User: What surface does this minibinder cover on its target, a PKD domain-containing protein from Brevibacterium?

Target: MTNRRTAFWADASVRYIDLTLFDIPVRVRATPVAYAWDFGDGTTERTTSPGSRPRSVQDARIHHTYSEPGIVTVTLTTYYAGMYSVDGGPWLTIPGQAAVPSAPLELEVFRYHRFLVEEDCLDSPDSPDCSAPEG

Starting binder: NTIREALQVFAYMVFARYFKRLPKGEPFDFDPSVYDGFSPEELAELDRQLDAAIESDPEARALFGELAEDDDE

Predicted structure:
């Protein structure tokens, strides 16, 4: 909807990978630490918070208001930092970060104020006003 | 190369492979010095060790989506 907030949030799951090199167990931990949003209308935003699914779009932590109706392609790039532990030892930093783009999300923006179709993102996650790109 | 350096490179390879992407020239904070002191052949051996570790562990096979058996691209 033009002139109304569209809410966005990301999956912030930490991932663990356990593997062995030369009979030594190595545990890798991948933690999301930054999010680059491309809202598809020339606007981008970088956040360090994934946001959260809000109760309503008015309460969204991460949101964007579109000024033109149409279809936009939204992309989220999630940046992961890694750490590793050798044989249950202390966590050590893996140098660098992984930048992981989501699949493009096509979002339809409606051009005028109609009755709100969905305002509660917890009950209607597929609402055009509520979006969480999948990576 | 010490075993500590090899473990760091292995951990980096696990991290990069998990996302099915290596850091591009555009990603932040990529530190190419992770590979300092390693020849292409040594890096290829660590990569083969990663393949073997994934293949031998059913949980790792599921986590990486498919067997690390063939596909190099």
């Amino acid at each position: 909807m033009t002139n109304r907030r569209t809410a966005f949030w990301a999956d912030a799951s930490v991932r663990y990978i356990d593997l062995t090199l030369f009979d030594i167990p190595v545990r890798v931990r991948a933690t999301p630490v930054a999010y680059a949003w491309d809202f598809g209308d020339g606007t981008t935003e970088r956040t360090t918070s994934p946001g959260s699914r809000p109760r309503s779009v008015q309460d969204a932590r991460i949101h964007h208001t579109y000024s033109e109706p149409g279809i936009v392609t939204v992309t989220l790039t999630t940046y992961y930092a890694g750490m590793y532990s050798v044989d249950g030892g202390p966590w050590l930093t893996i140098p660098g970060q992984a930048a992981v783009p989501s699949a493009p999300l096509e979002l339809e923006v409606f051009r005028y104020h109609r009755f709100l179709v969905e305002e509660d993102c917890l009950d209607s996650p597929d609402s055009p006003d509520c979006s969480a790109p999948e990576g | 190369n010490t075993i500590r350096e090899a473990l760091q490179v292995f951990a980096y390879m696990v991290f990069a492979r998990y996302f099915k992407r290596l850091p591009k020239g555009e990603p932040f904070d990529f530190d190419p010095s992770v590979y300092d002191g390693f020849s292409p052949e040594e890096l290829a051996e660590l990569d083969r060790q990663l393949d073997a570790a994934i293949e031998s562990d059913p949980e790792a096979r599921a986590l990486f989506g498919e067997l690390a058996e063939d596909d190099d691209e």

Model: It covers a largely hydrophobic face of strands and loops, running from target Arg15 and Ile17 across Leu19 and Leu21 to Tyr84 and the Ile94 to Val100 stretch. The binder's first helix lies along it, flanked by a short strand and later helices. Every structure and effect here is a prediction, with no binding measurements behind it.

User: What does p.Gln8Phe do in the first helix?

Model: This mutant is predicted to bind more tightly and becomes the reference. Glutamine rests against target Tyr84, while phenylalanine reaches both Tyr84 and Pro95. Covering those two rings with a nonpolar one probably explains the gain.

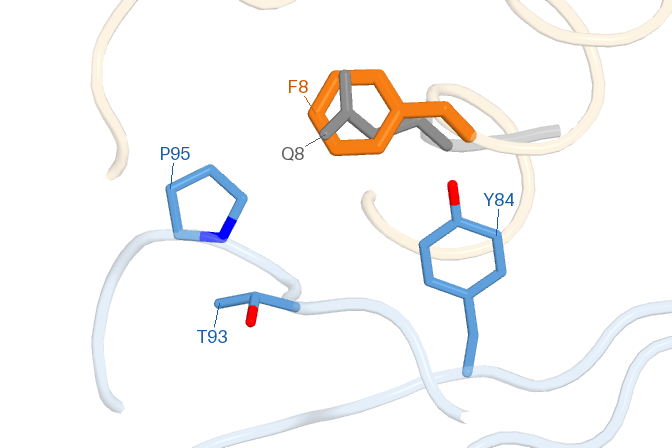
Binder p.Gln8Phe near target Tyr84 and Pro95, with the old side chain gray, the new one orange and target residues blue. Only one of the repeated predictions is pictured each time, with dashes for its possible hydrogen bonds; the discussion ignores those that don't recur across predictions.

User: And p.Leu63Met, in the fourth helix?

Model: Predicted binding is essentially unchanged, so the reference stays. Both side chains touch target Ile17, which seems content with either greasy partner.

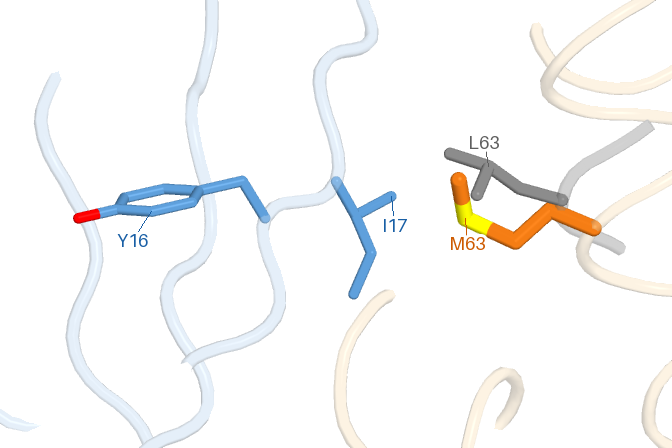
Binder p.Leu63Met beside target Tyr16 and Ile17.

User: How about p.Phe28Ile in the strand?

Model: The calculation has no real preference, and the mutation is not kept. Phenylalanine lies against target Gln97 and Ala98, isoleucine against Ala98 alone, so the ring appears dispensable.

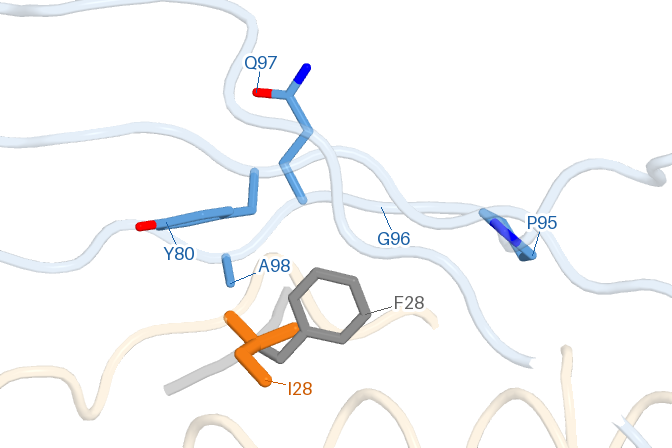
Binder p.Phe28Ile near target Gln97 and Ala98.

User: What about p.Asp29Tyr, in the adjoining loop?

Model: It is expected to reduce affinity. Aspartate only grazes target Gly96 and Gln97, whereas tyrosine sits on Gly96 and forms a backbone hydrogen bond with Gln97. However, binder Glu26 loses its backbone bond to target Ala99, so the strand may be trading one attachment for another.

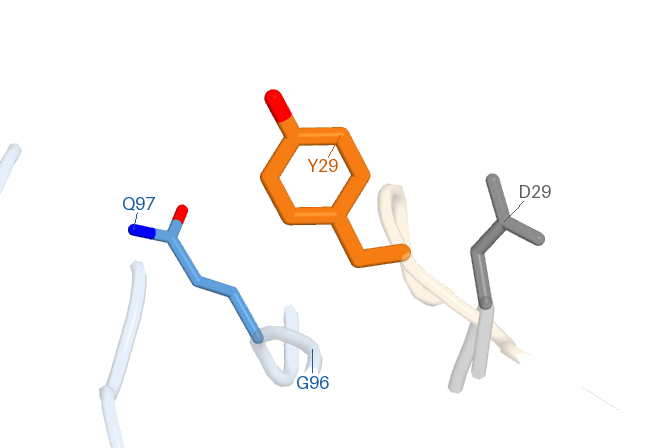
Binder p.Asp29Tyr beside target Gly96 and Gln97.

User: What happens with p.Tyr12Arg?

Model: The mutant is a far poorer predicted binder. Tyrosine in the first helix covers target Ile94, and with arginine no reliable pose emerges. A flexible, charged side chain plausibly makes a bad cover for this nonpolar spot.

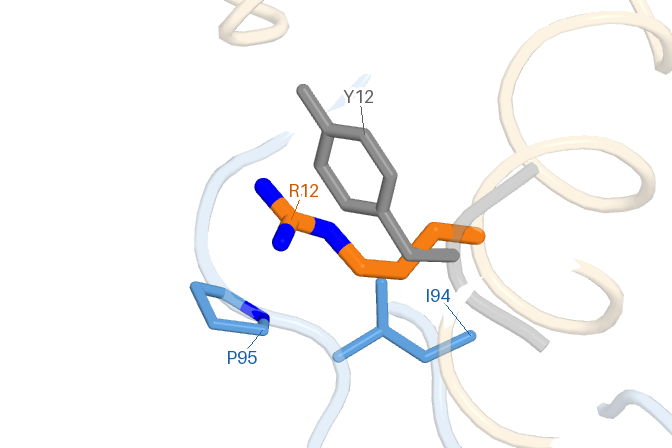
Binder p.Tyr12Arg near target Ile94 and Pro95.

User: Suppose p.Glu26Thr, p.Pro27Leu, p.Phe28Ile and p.Ala60Leu come together?

Model: They are predicted to boost binding, and all four enter the reference. In the binder's strand, Thr26 keeps the backbone bond to target Ala99, and Leu27 brushes Gln97 and Ala98, where proline had no steady contact. Binder Ile28 now touches target Tyr79, Gln97 and Ala99, adding a backbone bond to Gln97. In the fourth helix, Leu60 presses on target Leu19, which alanine hardly reached. Better strand pairing and fuller packing may both help, but no single mutation can take the credit.

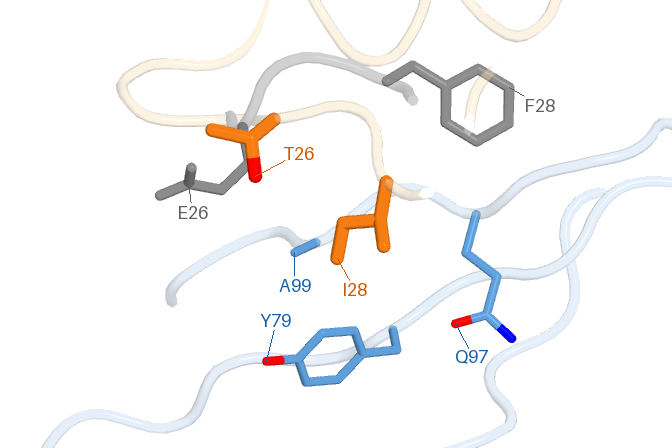
Binder p.Phe28Ile and p.Glu26Thr near target Tyr79, Gln97 and Ala99, with the old binder overlaid on the new pose.

User: How do p.Phe10Trp, p.Tyr12Met, p.Ala53Asp and p.Phe64Tyr fare as a set?

Model: The calculation strongly disfavors them. In the reference, binder Phe10 covers target Leu19, Thr20 and Leu21, and binder Tyr12 covers target Ile94 and Pro95. Binder Ala53 skims target Leu19 and Thr20, while binder Phe64 meets target Ile17. The mutant has no dependable pose, so crowding, lost packing and misplaced polarity all remain possible causes.

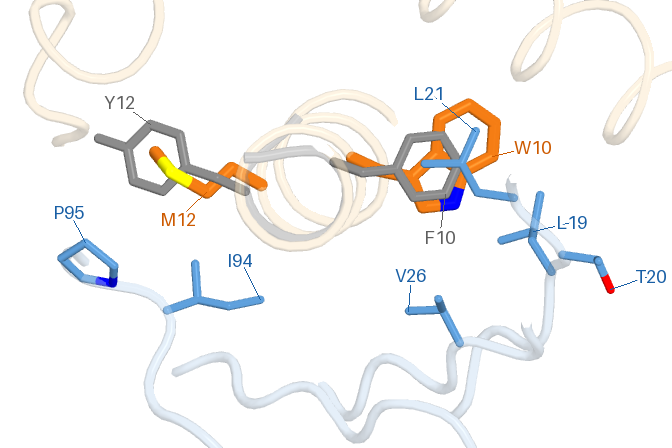
Binder p.Phe10Trp and p.Tyr12Met near target Leu19, Leu21, Ile94 and Pro95.

User: And p.Phe8Tyr with p.Phe19Leu?

Model: This pair is predicted to bind much more weakly. Binder Tyr8 still touches target Tyr84 and Pro95. Binder Phe19, in the first helix, spans target Ala30, Tyr80, Ala98 and Val100, but leucine retains only Val100. That underfilled pocket is the likelier cause, though the added hydroxyl could contribute.

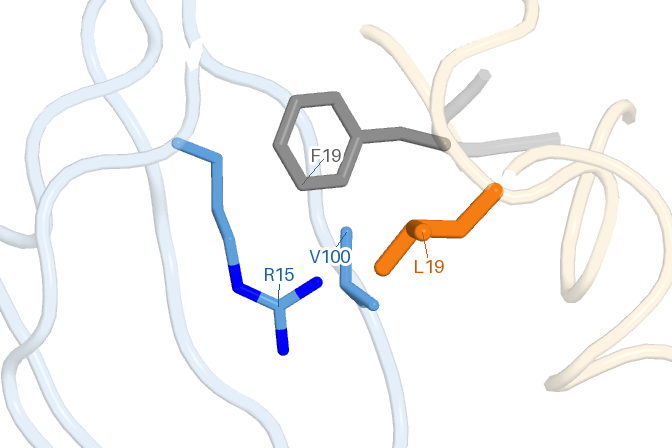
Binder p.Phe19Leu near target Arg15 and Val100, with the old binder overlaid on the new pose.

User: What does p.Phe19Tyr do alone?

Model: It is expected to reduce affinity sharply, and the model cannot place the mutant with confidence. Only a hydroxyl is added, which suggests that the pocket around target Ala30, Tyr80, Ala98 and Val100 poorly accommodates a polar tip.

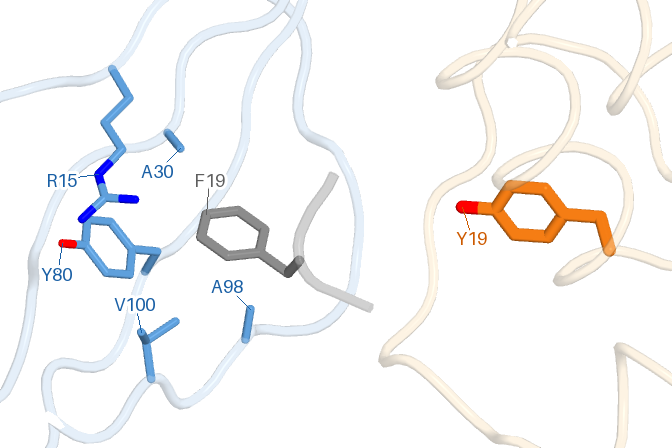
Binder p.Phe19Tyr near target Ala30, Tyr80, Ala98 and Val100, with the mutant overlaid on the earlier pose.

User: What about p.Phe10Met?

Model: Expected affinity stays about level, and the reference keeps phenylalanine. Methionine gives up target Leu19 and Thr20, holds Leu21 and picks up Phe22, which binder Ala6 and Leu7 now also touch. These gains seem to offset the losses here and elsewhere.

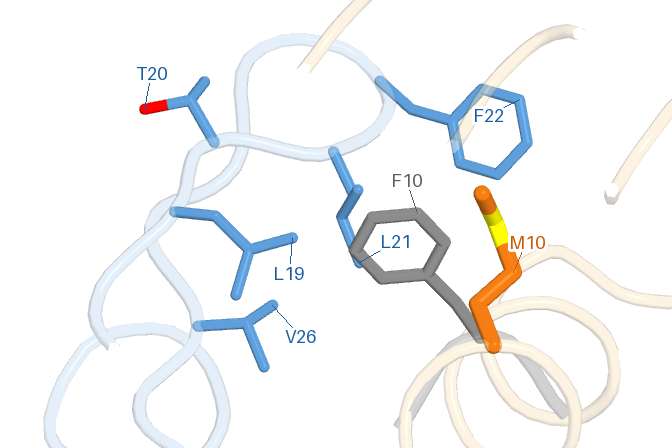
Binder p.Phe10Met among target Leu19, Thr20, Leu21 and Phe22.

User: And p.Tyr18Val, further along that helix?

Model: It is predicted to diminish binding greatly. Tyrosine hydrogen-bonds to target Arg15 and lies against both Arg15 and Ile17. Valine keeps only Ile17, presumably being too short to reach the arginine and having no hydroxyl to offer it.

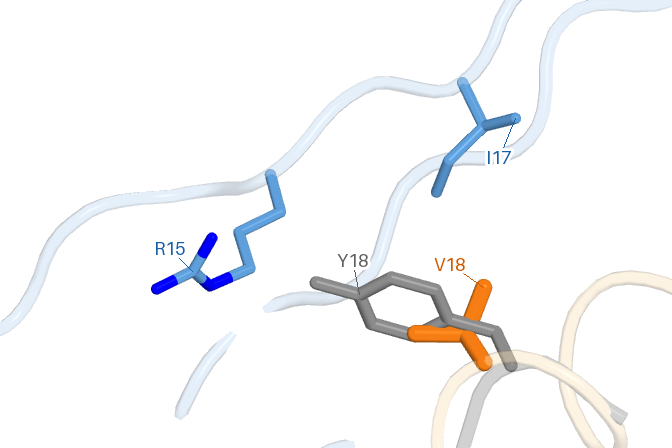
Binder p.Tyr18Val beside target Arg15 and Ile17.

User: How does p.Phe8Ile combine with p.Tyr12Ser?

Model: The result is a poorer predicted binder. The original rings together cover target Tyr84, Ile94 and Pro95. Binder Ile8 scarcely reaches Tyr84, and binder Ser12 only skims the other two. Smaller side chains probably leave this patch exposed, though their shares of the loss cannot be separated.

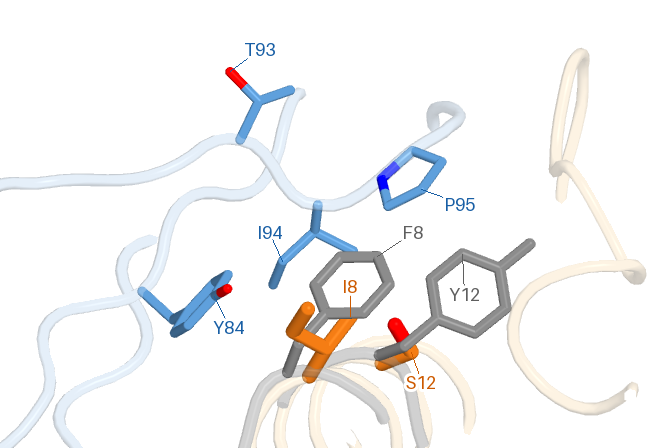
Binder p.Phe8Ile and p.Tyr12Ser near target Tyr84, Ile94 and Pro95.

User: What comes of p.Lys24Gly with p.Ala53Gln?

Model: They are expected to enhance affinity, and both join the reference. In the third helix, Gln53 turns alanine's glancing contact into packing against target Leu19 and Thr20, with hydrogen bonds to Thr20, including its backbone. In the binder's loop, Gly24 largely gives up lysine's contact with target Pro101. The well-matched amide is the more visible explanation, but glycine may also ease the loop's shape.

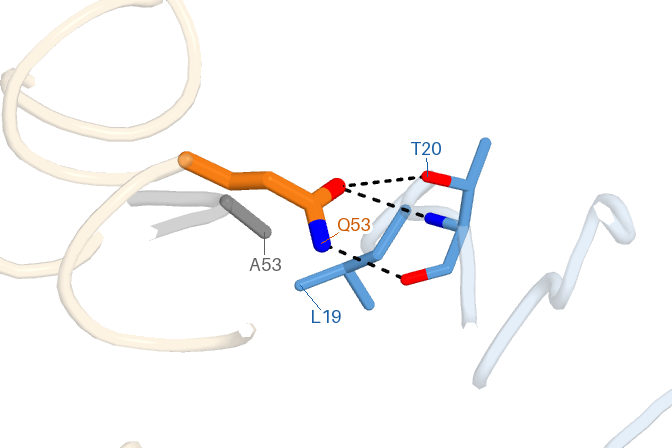
Binder p.Ala53Gln beside target Leu19 and Thr20.

User: What about p.Leu7Gln, p.Phe15Ile, p.Glu45Arg and p.Gln53Ile?

Model: This mutant is predicted to bind more weakly. Binder Gln7 keeps target Val86 but loses leucine's contacts with Leu21 and Ile24. Binder Ile15 gains target Ala30 but drops the ring's contacts with Ala81, Gln97 and Ala98. Binder Arg45 lacks glutamate's contact with target Phe22, and binder Ile53 cannot hydrogen-bond to target Thr20. Any of these losses could matter.

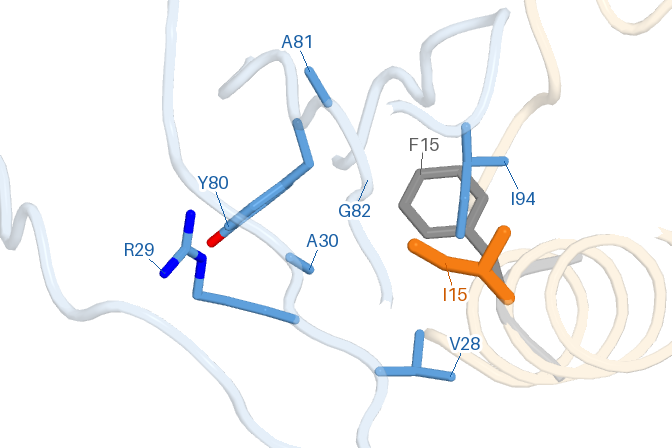
Binder p.Phe15Ile among target Val28, Ala30, Gly82 and Ile94.

User: And p.Phe8Tyr, p.Ala11Ile, p.Phe19Tyr and p.Ile28Trp together?

Model: They are heavily disfavored by the calculation. Binder Tyr8 and Tyr19 keep the phenylalanines' partners, and binder Ile11 adds target Val26 and Ile94 to alanine's contact with Tyr84. Binder Trp28 loses target Ala98 and Ala99, and the first helix lets go of target Ile24 and Thr20. These shifts hardly explain so large a drop, but p.Phe19Tyr is very costly alone, making it a suspect.

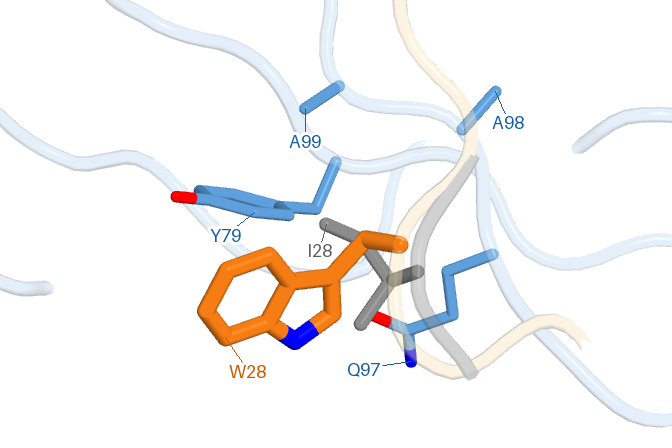
Binder p.Ile28Trp near target Tyr79, Gln97, Ala98 and Ala99.

User: What do p.Phe10Gln and p.Tyr18Asp do?

Model: They make a much poorer predicted binder. Binder Gln10 shifts from target Leu19 and Thr20 toward Phe22, as methionine does, but brings a polar amide. Binder Asp18 keeps target Ile17 and forms a salt bridge with Arg15, yet loses tyrosine's packing against it. A charge pair apparently cannot make up for removing both rings.

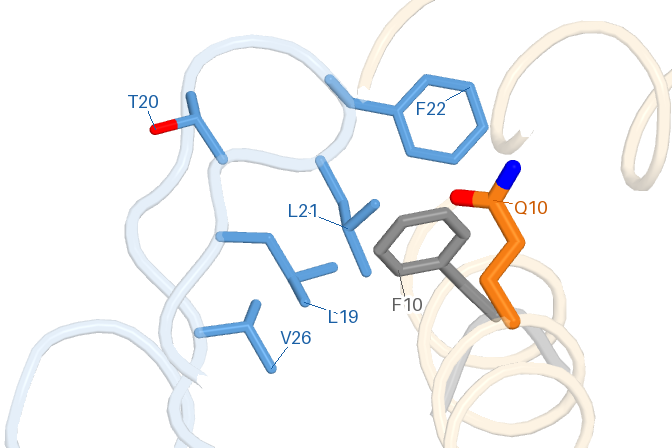
Binder p.Phe10Gln among target Leu19, Thr20, Leu21 and Phe22.

User: Which design comes out best, and what does this target want?

Model: The best carries p.Gln8Phe, p.Lys24Gly, p.Glu26Thr, p.Pro27Leu, p.Phe28Ile, p.Ala53Gln and p.Ala60Leu. It is predicted to bind far more tightly than the start, with a confidently modelled interface.

Final binder: NTIREALFVFAYMVFARYFKRLPGGTLIDFDPSVYDGFSPEELAELDRQLDAQIESDPELRALFGELAEDDDE

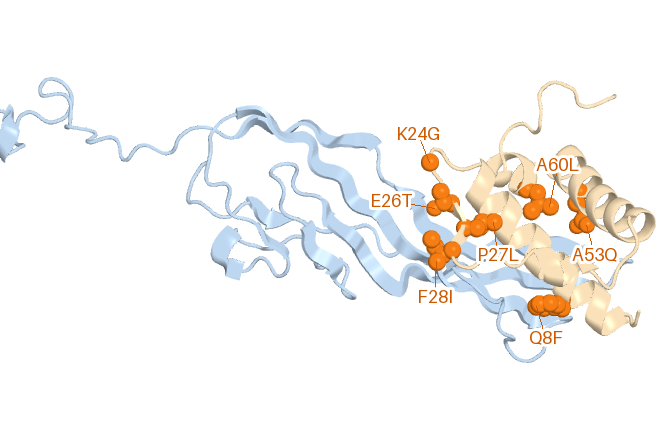
The final complex, with the target pale blue, the binder pale orange and side chains differing from the start as orange spheres.

The predictions favor an aromatic first helix. Binder Phe8 and Tyr12 cover target Tyr84, Ile94 and Pro95, binder Tyr18 packs and hydrogen-bonds against target Arg15, and binder Phe19 fills the pocket by target Ala30 and Val100. Binder Leu7 and Phe15 look worth keeping, though the evidence comes from a combined mutant. Binder positions 10 and 63 accept methionine, and position 28 takes phenylalanine or isoleucine.

Around that helix, the favored design pairs its strand with the backbone of target Gln97 and Ala99, sets binder Leu60 on target Leu19, and offers binder Gln53 to target Thr20. The calculations argue against shrinking the rings at binder positions 8, 12, 18 and 19, putting arginine at 12, or adding a hydroxyl at 19.